Mutations in a minibinder against ribonuclease H

The target is ribonuclease H from Toxicofera, or possibly one domain of it: MERVVAAQLQAFLVDTDFLDPAQSGFRPGHGTETALVALINDLRQELDKGSVSLLVLLDLSVAFDTVDHSILLGHLAEMGLRGTVLQWLRSFLEGHSQMVSLGDTCSAPQPLSCGVPQGSVLSPMLFNIYMKLLGEIIRSFGVRCHLYTDDVQLCHSFPPVTKEAIQVLNWCLATVLDCMRANKLKLNPDKTEVLLVSRRAEQGIGLQPVLDRAALPLKTQVYSLWVLLDSSLSLELQVSAVARGAFAQLRLVC

The starting minibinder is: MATYELFQDTLREIIADPRTSPALRARARALLAEVERADRNGASWDELDRNYHEVQSIFREAN

Co-folded model of the target and the binder:
């Protein structure tokens, strides 16, 4: 039952072109290679322009199994979910809690009002809907994002010496934190990393990203999607870390 | 809300800065009152977006 409904929801989301174009996880035909190529291409284009980029790696702890359906739908609607997708999802969550109770010998008679079942094929799709709305909010600040499963990567690029740019990033990060807290999702500043991507290290002087009032130190190397990235986007590190198959896609793009 | 705390901090810094023009300081004070009210009442995304653009405008002029 859930597999048929998950396929219908996925087909509906694809047909309506709802999912965020920056999101790679849980989408058919998208994977780690697509996300990594998009990220590196964006960073390299900005680096070639002489821009400074701050890459913020968020690690989201997402579990919808404890969230009330009405609370979840209310938060999605507040984040901008509306129209036929919202109506479809509301009807689905209400109807599916009843169908699961009636049609499965393992089902408790209780409705699915308190979250999405763990291990459900529906949970990845609900996560993708949430990440789409979050991506729209991030982009409203003029910040780029790349989304892969529970990895959220913000990329903010600007000319050197732009004081406003770091403040915009800090406002964006605070808003992401507020969205996570509204859904009782966890975002840990201690696990958040920031990579400085610039032609010269001194272009990072005076830039201090902040999350939840904690200063985030600028790093010159981070791991993203199991690839070691550095401040200069060294081709040797990228080739050696991602191995031959993943970077074949990058050569096709360039 | 962490976003509204940062908005308030930004506006308070601009208000306190002696280099801020009297007109800009007055605008920052008016916006700070609105931001404080929105924070107390639980701002919608639309309110946050409007307040963000106004805070950004004031910040840009101050810098």
């Amino acid at each position: 039952m859930e597999r048929v409904v998950a396929a219908q929801l996925q087909a509906f989301l694809v047909d309506t072109d709802f999912l965020d174009p920056a999101q790679s996880g849980f989408r058919p035909g998208h994977g780690t290679e697509t996300a990594l190529v998009a990220l590196i291409n964006d960073l390299r284009q900005e680096l070639d322009k002489g821009s400074v980029s701050l890459l913020v790696l968020l690690d989201l702890s997402v579990a919808f199994d404890t969230v009330d359906h009405s609370i979840l739908l209310g938060h999605l609607a507040e984040m901008g979910l509306r129209g036929t997708v919202l109506q479809w999802l509301r009807s689905f969550l209400e109807g599916h809690s009843q169908m699961v109770s009636l049609g499965d010998t393992c089902s408790a008679p209780q409705p699915l009002s308190c979250g999405v079942p763990q291990g459900s094929v529906l949970s990845p799709m609900l996560f993708n809907i949430y990440m789409k709305l979050l991506g729209e909010i991030i982009r409203s600040f003029g910040v780029r994002c790349h989304l892969y499963t529970d990895d959220v990567q913000l990329c903010h690029s600007f000319p050197p010496v732009t004081k406003e740019a770091i403040q915009v990033l800090n406002w964006c990060l605070a808003t992401v934190l507020d969205c996570m807290r509204a859904n009782k999702l966890k975002l840990n500043p201690d696990k958040t990393e920031v990579l400085l991507v610039s032609r010269r290290a001194e272009q990072g002087i005076g830039l201090q990203p902040v999350l939840d009032r904690a200063a985030l130190p600028l790093k010159t190397q981070v791991y993203s999607l199991w690839v070691l990235l550095d401040s200069s986007l060294s081709l040797e590190l990228q080739v050696s870390a991602v191995a031959r198959g993943a970077f074949a896609q990058l050569r096709l793009v360039c | 809300m962490a976003t509204y705390e940062l908005f308030q901090d930004t506006l308070r810094e601009i208000i306190a800065d002696p280099r801020t023009s009297p007109a800009l300081r007055a605008r920052a004070r008016a916006l700070l009152a609105e931001v404080e009210r929105a924070d107390r009442n639980g701002a919608s995304w639309d309110e946050l977006d409007r307040n963000y653009h106004e805070v950004q405008s004031i910040f840009r002029e101050a810098n």

All structures and outcomes here are computed predictions, not measurements, and real binding may differ.

Round 1. F7->V, in the binder's first helix, is predicted to be far worse than the starting design. F7 rests against the target's W171, but with valine the binder has no reliable placement on the target. A small, branched side chain probably cannot replace the broad surface that an aromatic ring offers to tryptophan. The starting design remains the parent, the design on which the next mutation is made.

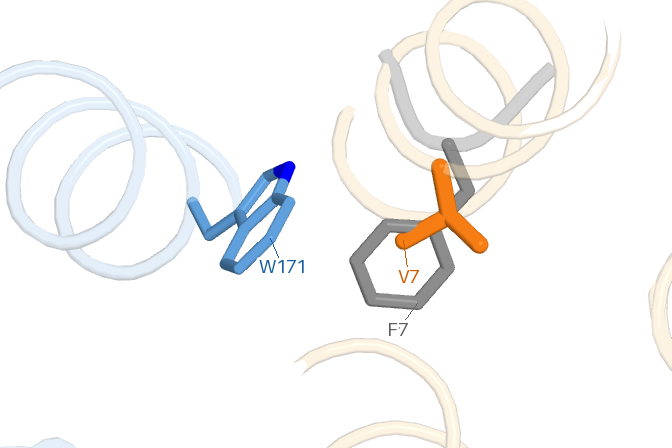
F7->V beside the target's W171, with the old side chain in gray, the new one in orange and the target residue in blue. Throughout, dashed lines are the polar contacts of just the one model drawn; the text follows the consensus of the predictions, so the two can differ.

Round 2. The M1->K form of the binder is predicted to grip the target far less tightly than the parent. M1, in the loop that opens the chain, lies against the target's D178. Lysine might seem a natural partner for aspartate, yet no dependable bound arrangement emerges, so there are no new contacts to explain the loss. M1 stays.

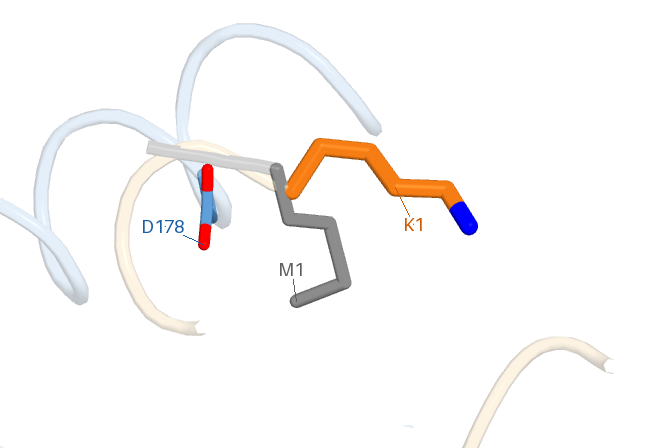
M1->K, shown with D178 of the target.

Round 3. Incorporating D9->E in helix 1 is expected to boost affinity. Both acids form a salt bridge with R213, in a target loop, although glutamate is longer by one methylene group. Elsewhere, the binder's L6 loses contact with the target's N170, and its T10 loses a hydrogen bond to the target's Q167. These changes do not explain the gain. The E9 variant becomes the parent.

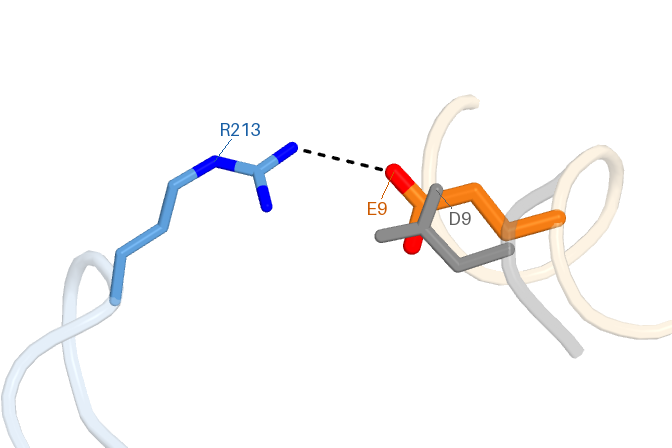
D9->E next to the target's R213.

Round 4. Following F7->L, the target is expected to be bound far more weakly than by the parent. The ring that lay against the target's W171 is gone, and the binder cannot be placed with confidence. Leucine is hydrophobic and larger than valine, which suggests that this position needs a flat or aromatic side chain and not merely an oily one. F7 is kept.

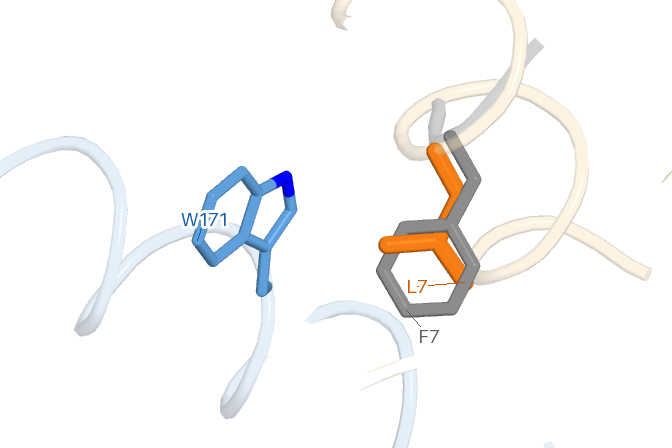
F7->L, with the target's W171 alongside.

Round 5. For the Q56->I variant, altered in helix 3, the predicted strength of binding shrinks. Glutamine hydrogen-bonds to the target's E164 and leans on its W171. Isoleucine gives up that bond and sits against E164, V168 and W171 of the target. One reading is that a stiff, wholly nonpolar side chain makes a poor neighbor for the charged E164, despite the added packing. The parent is unchanged.

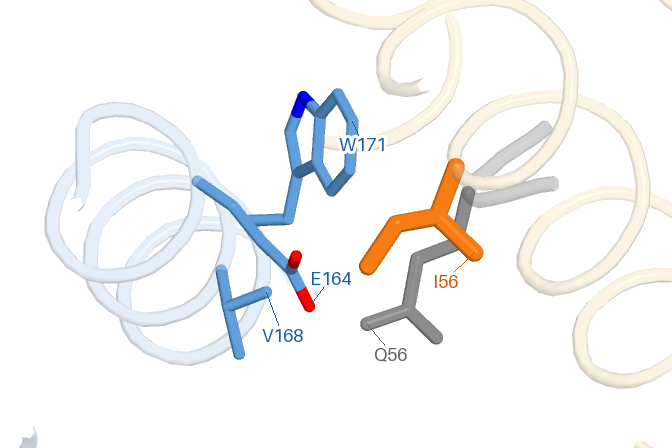
Q56->I among the target's E164, V168 and W171.

Round 6. In silico, T10->Y in helix 1 should lower affinity for the target. Threonine and tyrosine both touch the target's W171, so the larger side chain finds no new partner. At the other end of the binder chain, N63 comes to rest on the target's E164, while R60 loses its salt bridge to that residue. Making room for the ring may shift the binder unfavorably. The mutation is dropped.

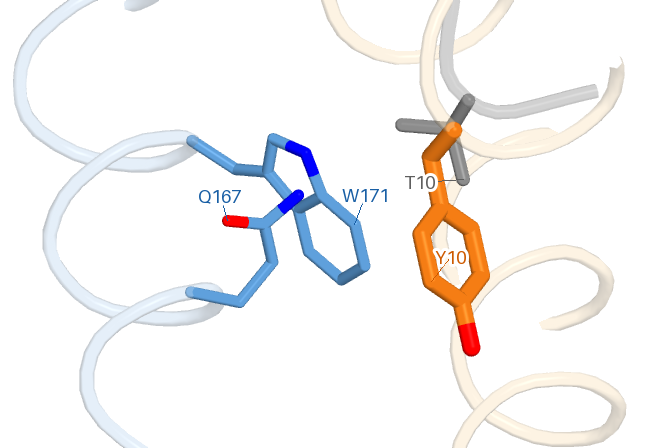
T10->Y, drawn with Q167 and W171 of the target.

Round 7. For D49->M in helix 3, the predicted call is better. Aspartate only grazes the target's S140, whereas methionine settles against both S140 and F141 on a target helix. The binder's L6 also regains its contact with the target's N170, and its T10 regains the hydrogen bond to the target's Q167. A nonpolar side chain probably suits this patch better than a carboxylate, which is costly to withdraw from water. The new parent carries E9 and M49.

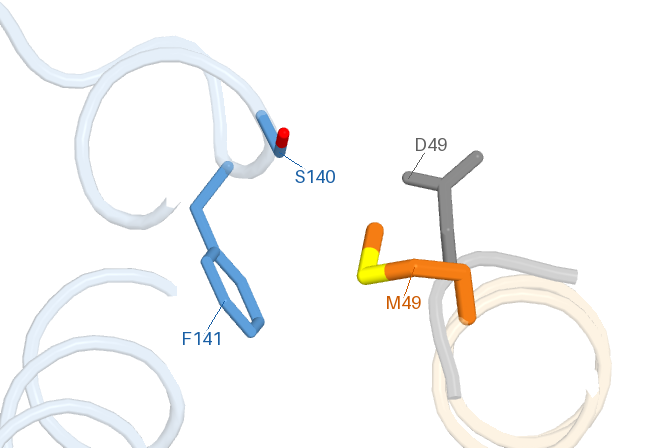
D49->M beside the target's S140 and F141.

Round 8. The E9->D form of the binder is predicted to grip the target about as tightly as the parent. This restores the starting residue, and the salt bridge to the target's R213 persists. The advantage of glutamate in round 3 does not reappear now that M49 is present, and the contacts do not show why. A preference seen in one background need not hold in another. E9 is retained.

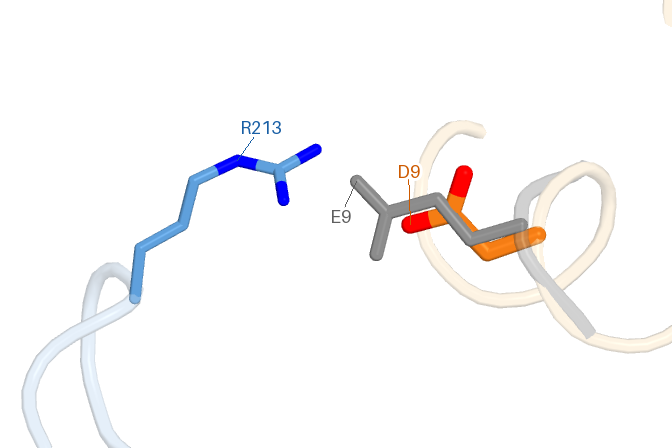
E9->D, shown with R213 of the target.

Round 9. Incorporating F59->I in helix 3 is expected to reduce affinity sharply. In the parent, the phenylalanine spans the target's E164, Q167 and W171, which lie on successive turns of a helix. With isoleucine, the prediction yields no trustworthy complex. The shorter, branched side chain presumably cannot cover the same stretch of surface. F59 stays.

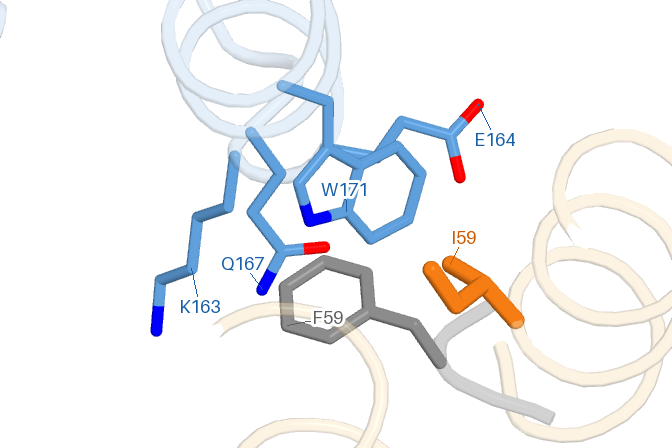
F59->I with the target's K163, E164, Q167 and W171.

Round 10. Following E5->Y in helix 1, the target is predicted to be bound about as well as by the parent. Glutamate forms a salt bridge with the target's R213, while tyrosine hydrogen-bonds to that arginine and lies against it. Meanwhile the binder's E9 loses its own bridge to R213, and its L6 parts from the target's N170. Aromatic rings often pair well with arginine, so the gains may roughly offset the losses. The parent keeps E5.

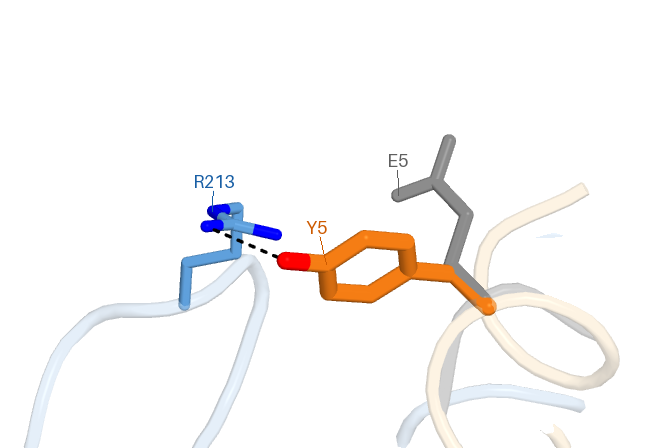
E5->Y beside the target's R213.

Round 11. For the L6->F variant, the computed strength of binding shrinks greatly. From helix 1, leucine fits against the target's N170, W171 and A174. Phenylalanine keeps W171 and A174 but exchanges N170 for the target's V210. That swap alone hardly explains so large a drop, though the wider, rigid ring may fit poorly against the target helix. L6 is kept.

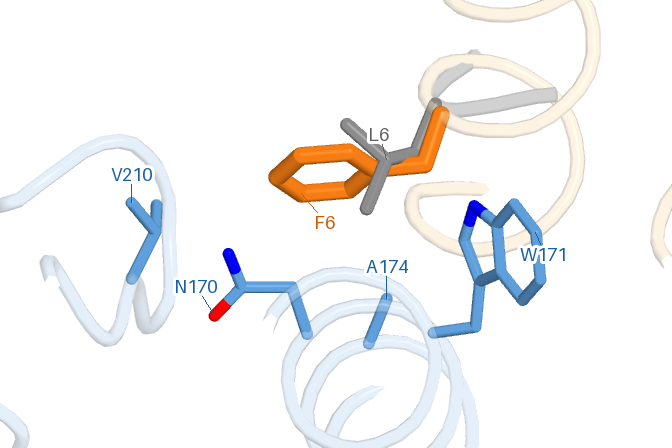
L6->F among N170, W171, A174 and V210 of the target.

Round 12. In silico, F7->M should lower affinity by a wide margin. Where phenylalanine lies against the target's W171, methionine scarcely reaches it, and the binder's Q56 also loses its hydrogen bond to the target's E164. Valine, leucine and flexible methionine all fare badly here, which supports the inference that the aromatic ring itself matters. The parent is unchanged.

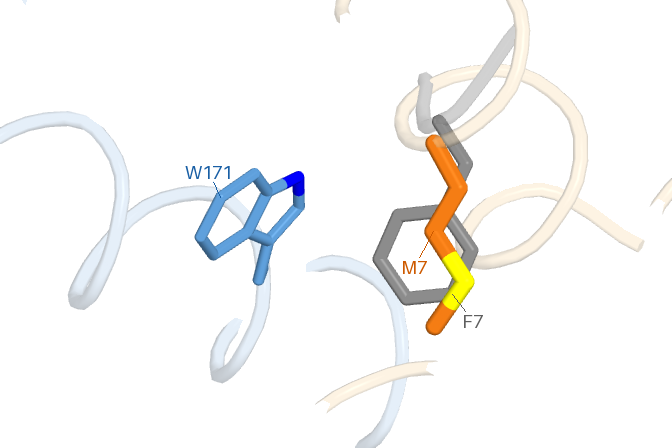
F7->M next to W171 of the target.

Round 13. For M49->V, the predicted call is no real difference. Valine still touches the target's S140 but no longer reaches its F141. The binder's W45 picks up contacts with the target's L133, D178 and C179, while the binder's L6 and T10 lose their links to the target's N170 and Q167, respectively. Since valine does about as well as methionine, the gain in round 7 may owe more to replacing the acid with something nonpolar than to reaching F141. M49 remains in the parent.

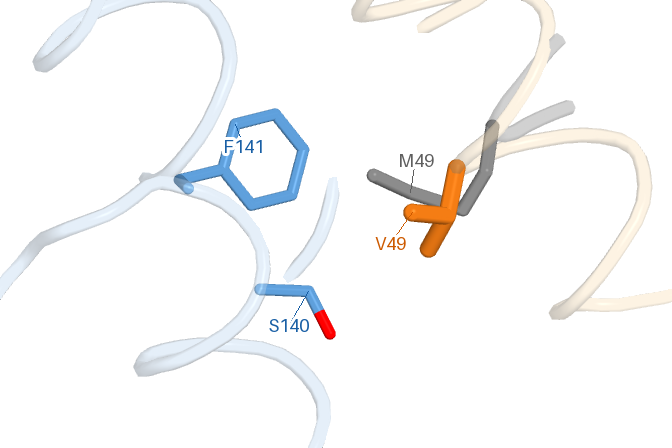
M49->V, drawn with the target's S140 and F141.

Round 14. The E9->Y form of the binder is expected to hold the target about as tightly as the parent. Tyrosine gives up the salt bridge to the target's R213 and finds no lasting contact in its place. The hydrogen bond from the binder's T10 to the target's Q167 also disappears. Neither interaction seems to contribute much, as is common for polar contacts that compete with water. The mutation is not carried forward.

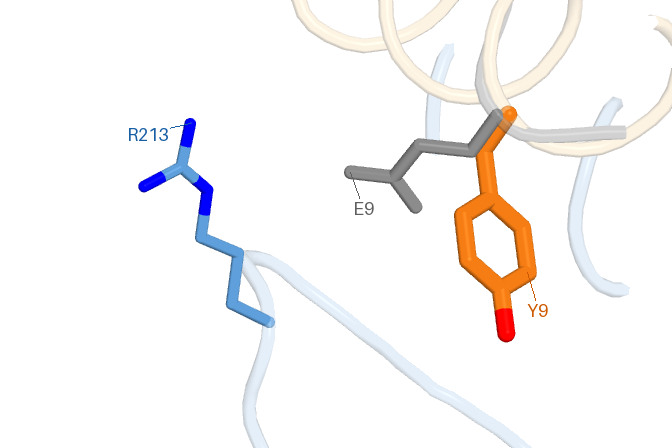
E9->Y, with the target's R213 alongside.

Round 15. Incorporating T3->Q, near the start of helix 1, is predicted to reduce affinity severely. Threonine hydrogen-bonds to the target's backbone at A174 and T175 and to the side chains of its T175 and D178, and the threonine's own backbone also bonds to D178. The glutamine variant has no convincing bound position. Glutamine is polar too, but its amide probably sits too far from the main chain to reproduce this close network. T3 stays.

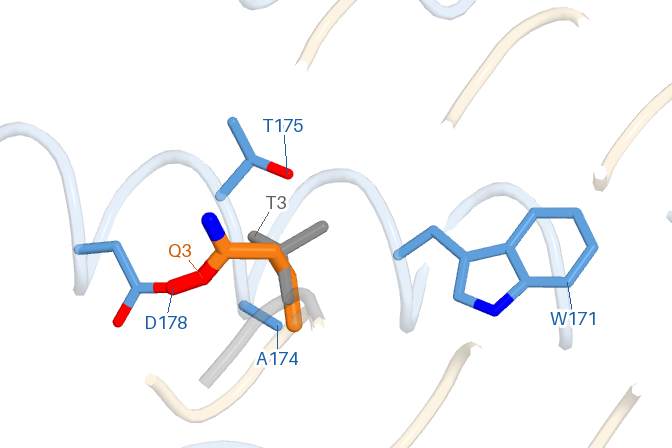
T3->Q with W171, A174, T175 and D178 of the target.

Round 16. Following V55->D in helix 3, predicted binding is far worse than for the parent. Valine presses on the target's W171, and with aspartate the binder's position becomes uncertain. The likely cause is that a charge now occupies a hydrophobic contact, where it would have to shed water without a compensating partner. V55 is retained.

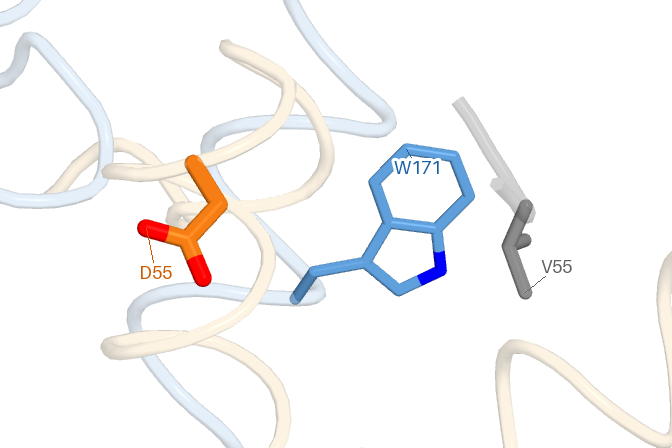
V55->D beside the target's W171, with the variant laid onto the parent's pose.

Round 17. For the E9->K variant, the predicted strength of binding persists at about the parent's level. The bridge to the target's R213 is lost, lysine makes no consistent contact with the target, and the binder's T10 again loses its bond to the target's Q167. That even a charge reversal is tolerated suggests that position 9 bears little of the load in this parent. E9 stays.

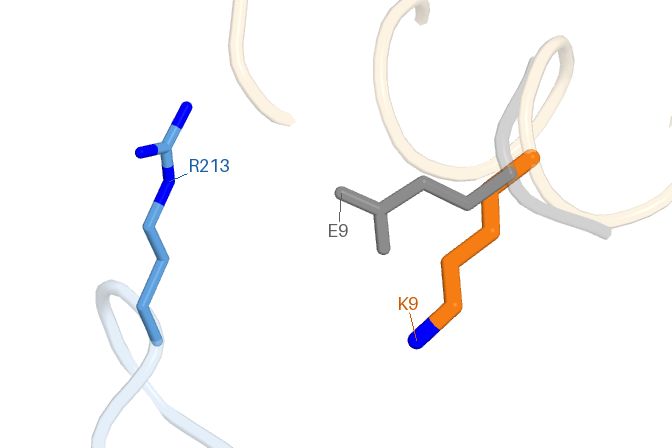
E9->K next to R213 of the target.

Round 18. In silico, Q56->K should raise affinity for the target. Glutamine touches the target's E164 and W171 and hydrogen-bonds to E164. Lysine loses that bond, keeps the packing and extends it to the target's V168. Elsewhere, the binder's N63 gains a backbone hydrogen bond to the target's K163, while the binder's T10 loses its bond to the target's Q167 and its F59 leaves the target's W171. Isoleucine touches the same residues as lysine in round 5 and does worse, so reaching V168 is not a sufficient explanation. Lysine's flexibility and positive charge may suit the neighborhood of E164, although no salt bridge between them appears. K56 is carried forward.

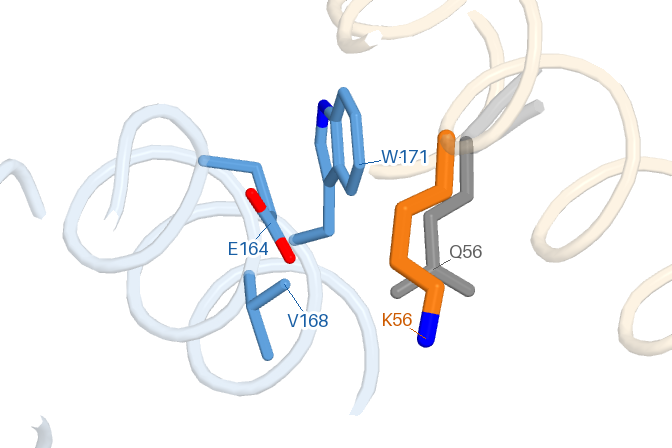
Q56->K among the target's E164, V168 and W171.

The best design of the series combines D9->E, D49->M and Q56->K. It is predicted to bind far better than the starting design, and its interface is modelled with confidence.

Its sequence is: MATYELFQETLREIIADPRTSPALRARARALLAEVERADRNGASWDELMRNYHEVKSIFREAN

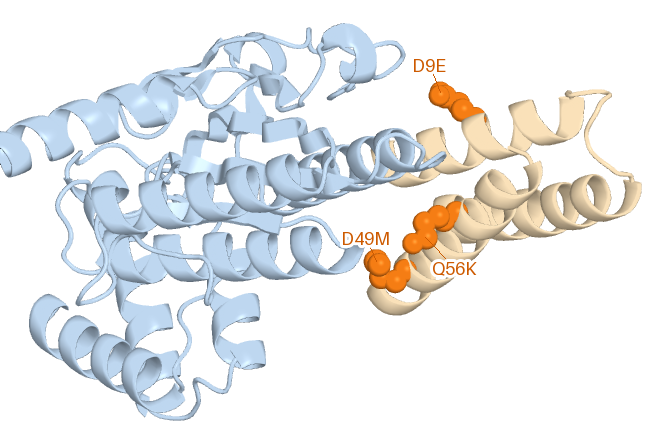
The whole final complex, with the target in pale blue, the binder in pale orange and the side chains that differ from the start as orange spheres.

The predictions favor a binder that surrounds the target's W171 and its helix with well-fitted, mostly nonpolar side chains. In the best design, the binder's L6, F7, T10, Y52, V55 and K56 all touch this tryptophan, and its F59 covers the target's E164 and Q167. Shape appears to matter as much as hydrophobicity. Phenylalanine is favored at binder positions 7 and 59, where every aliphatic replacement tried does far worse. Leucine at 6 and threonine at 10 are preferred to the larger rings tried there, and valine at 55 is strongly preferred to an acid.

At the start of the binder chain, the predictions favor methionine over lysine at position 1, and a short, hydrogen-bonding threonine at position 3, facing the target's T175 and D178. Along helix 3, they favor methionine or valine at position 49, near the target's S140, and lysine at position 56, near its E164. They argue against aspartate at 49 and isoleucine at 56.

The binder positions facing the target's R213 leave the most freedom. Position 5 accepts glutamate or tyrosine, and with M49 present, position 9 accepts either acid, tyrosine or lysine. These positions are varied only one at a time, so giving up R213 altogether is untested. Above all, the predictions favor preserving the packing along the target helix that carries W171 and the close contacts around its D178.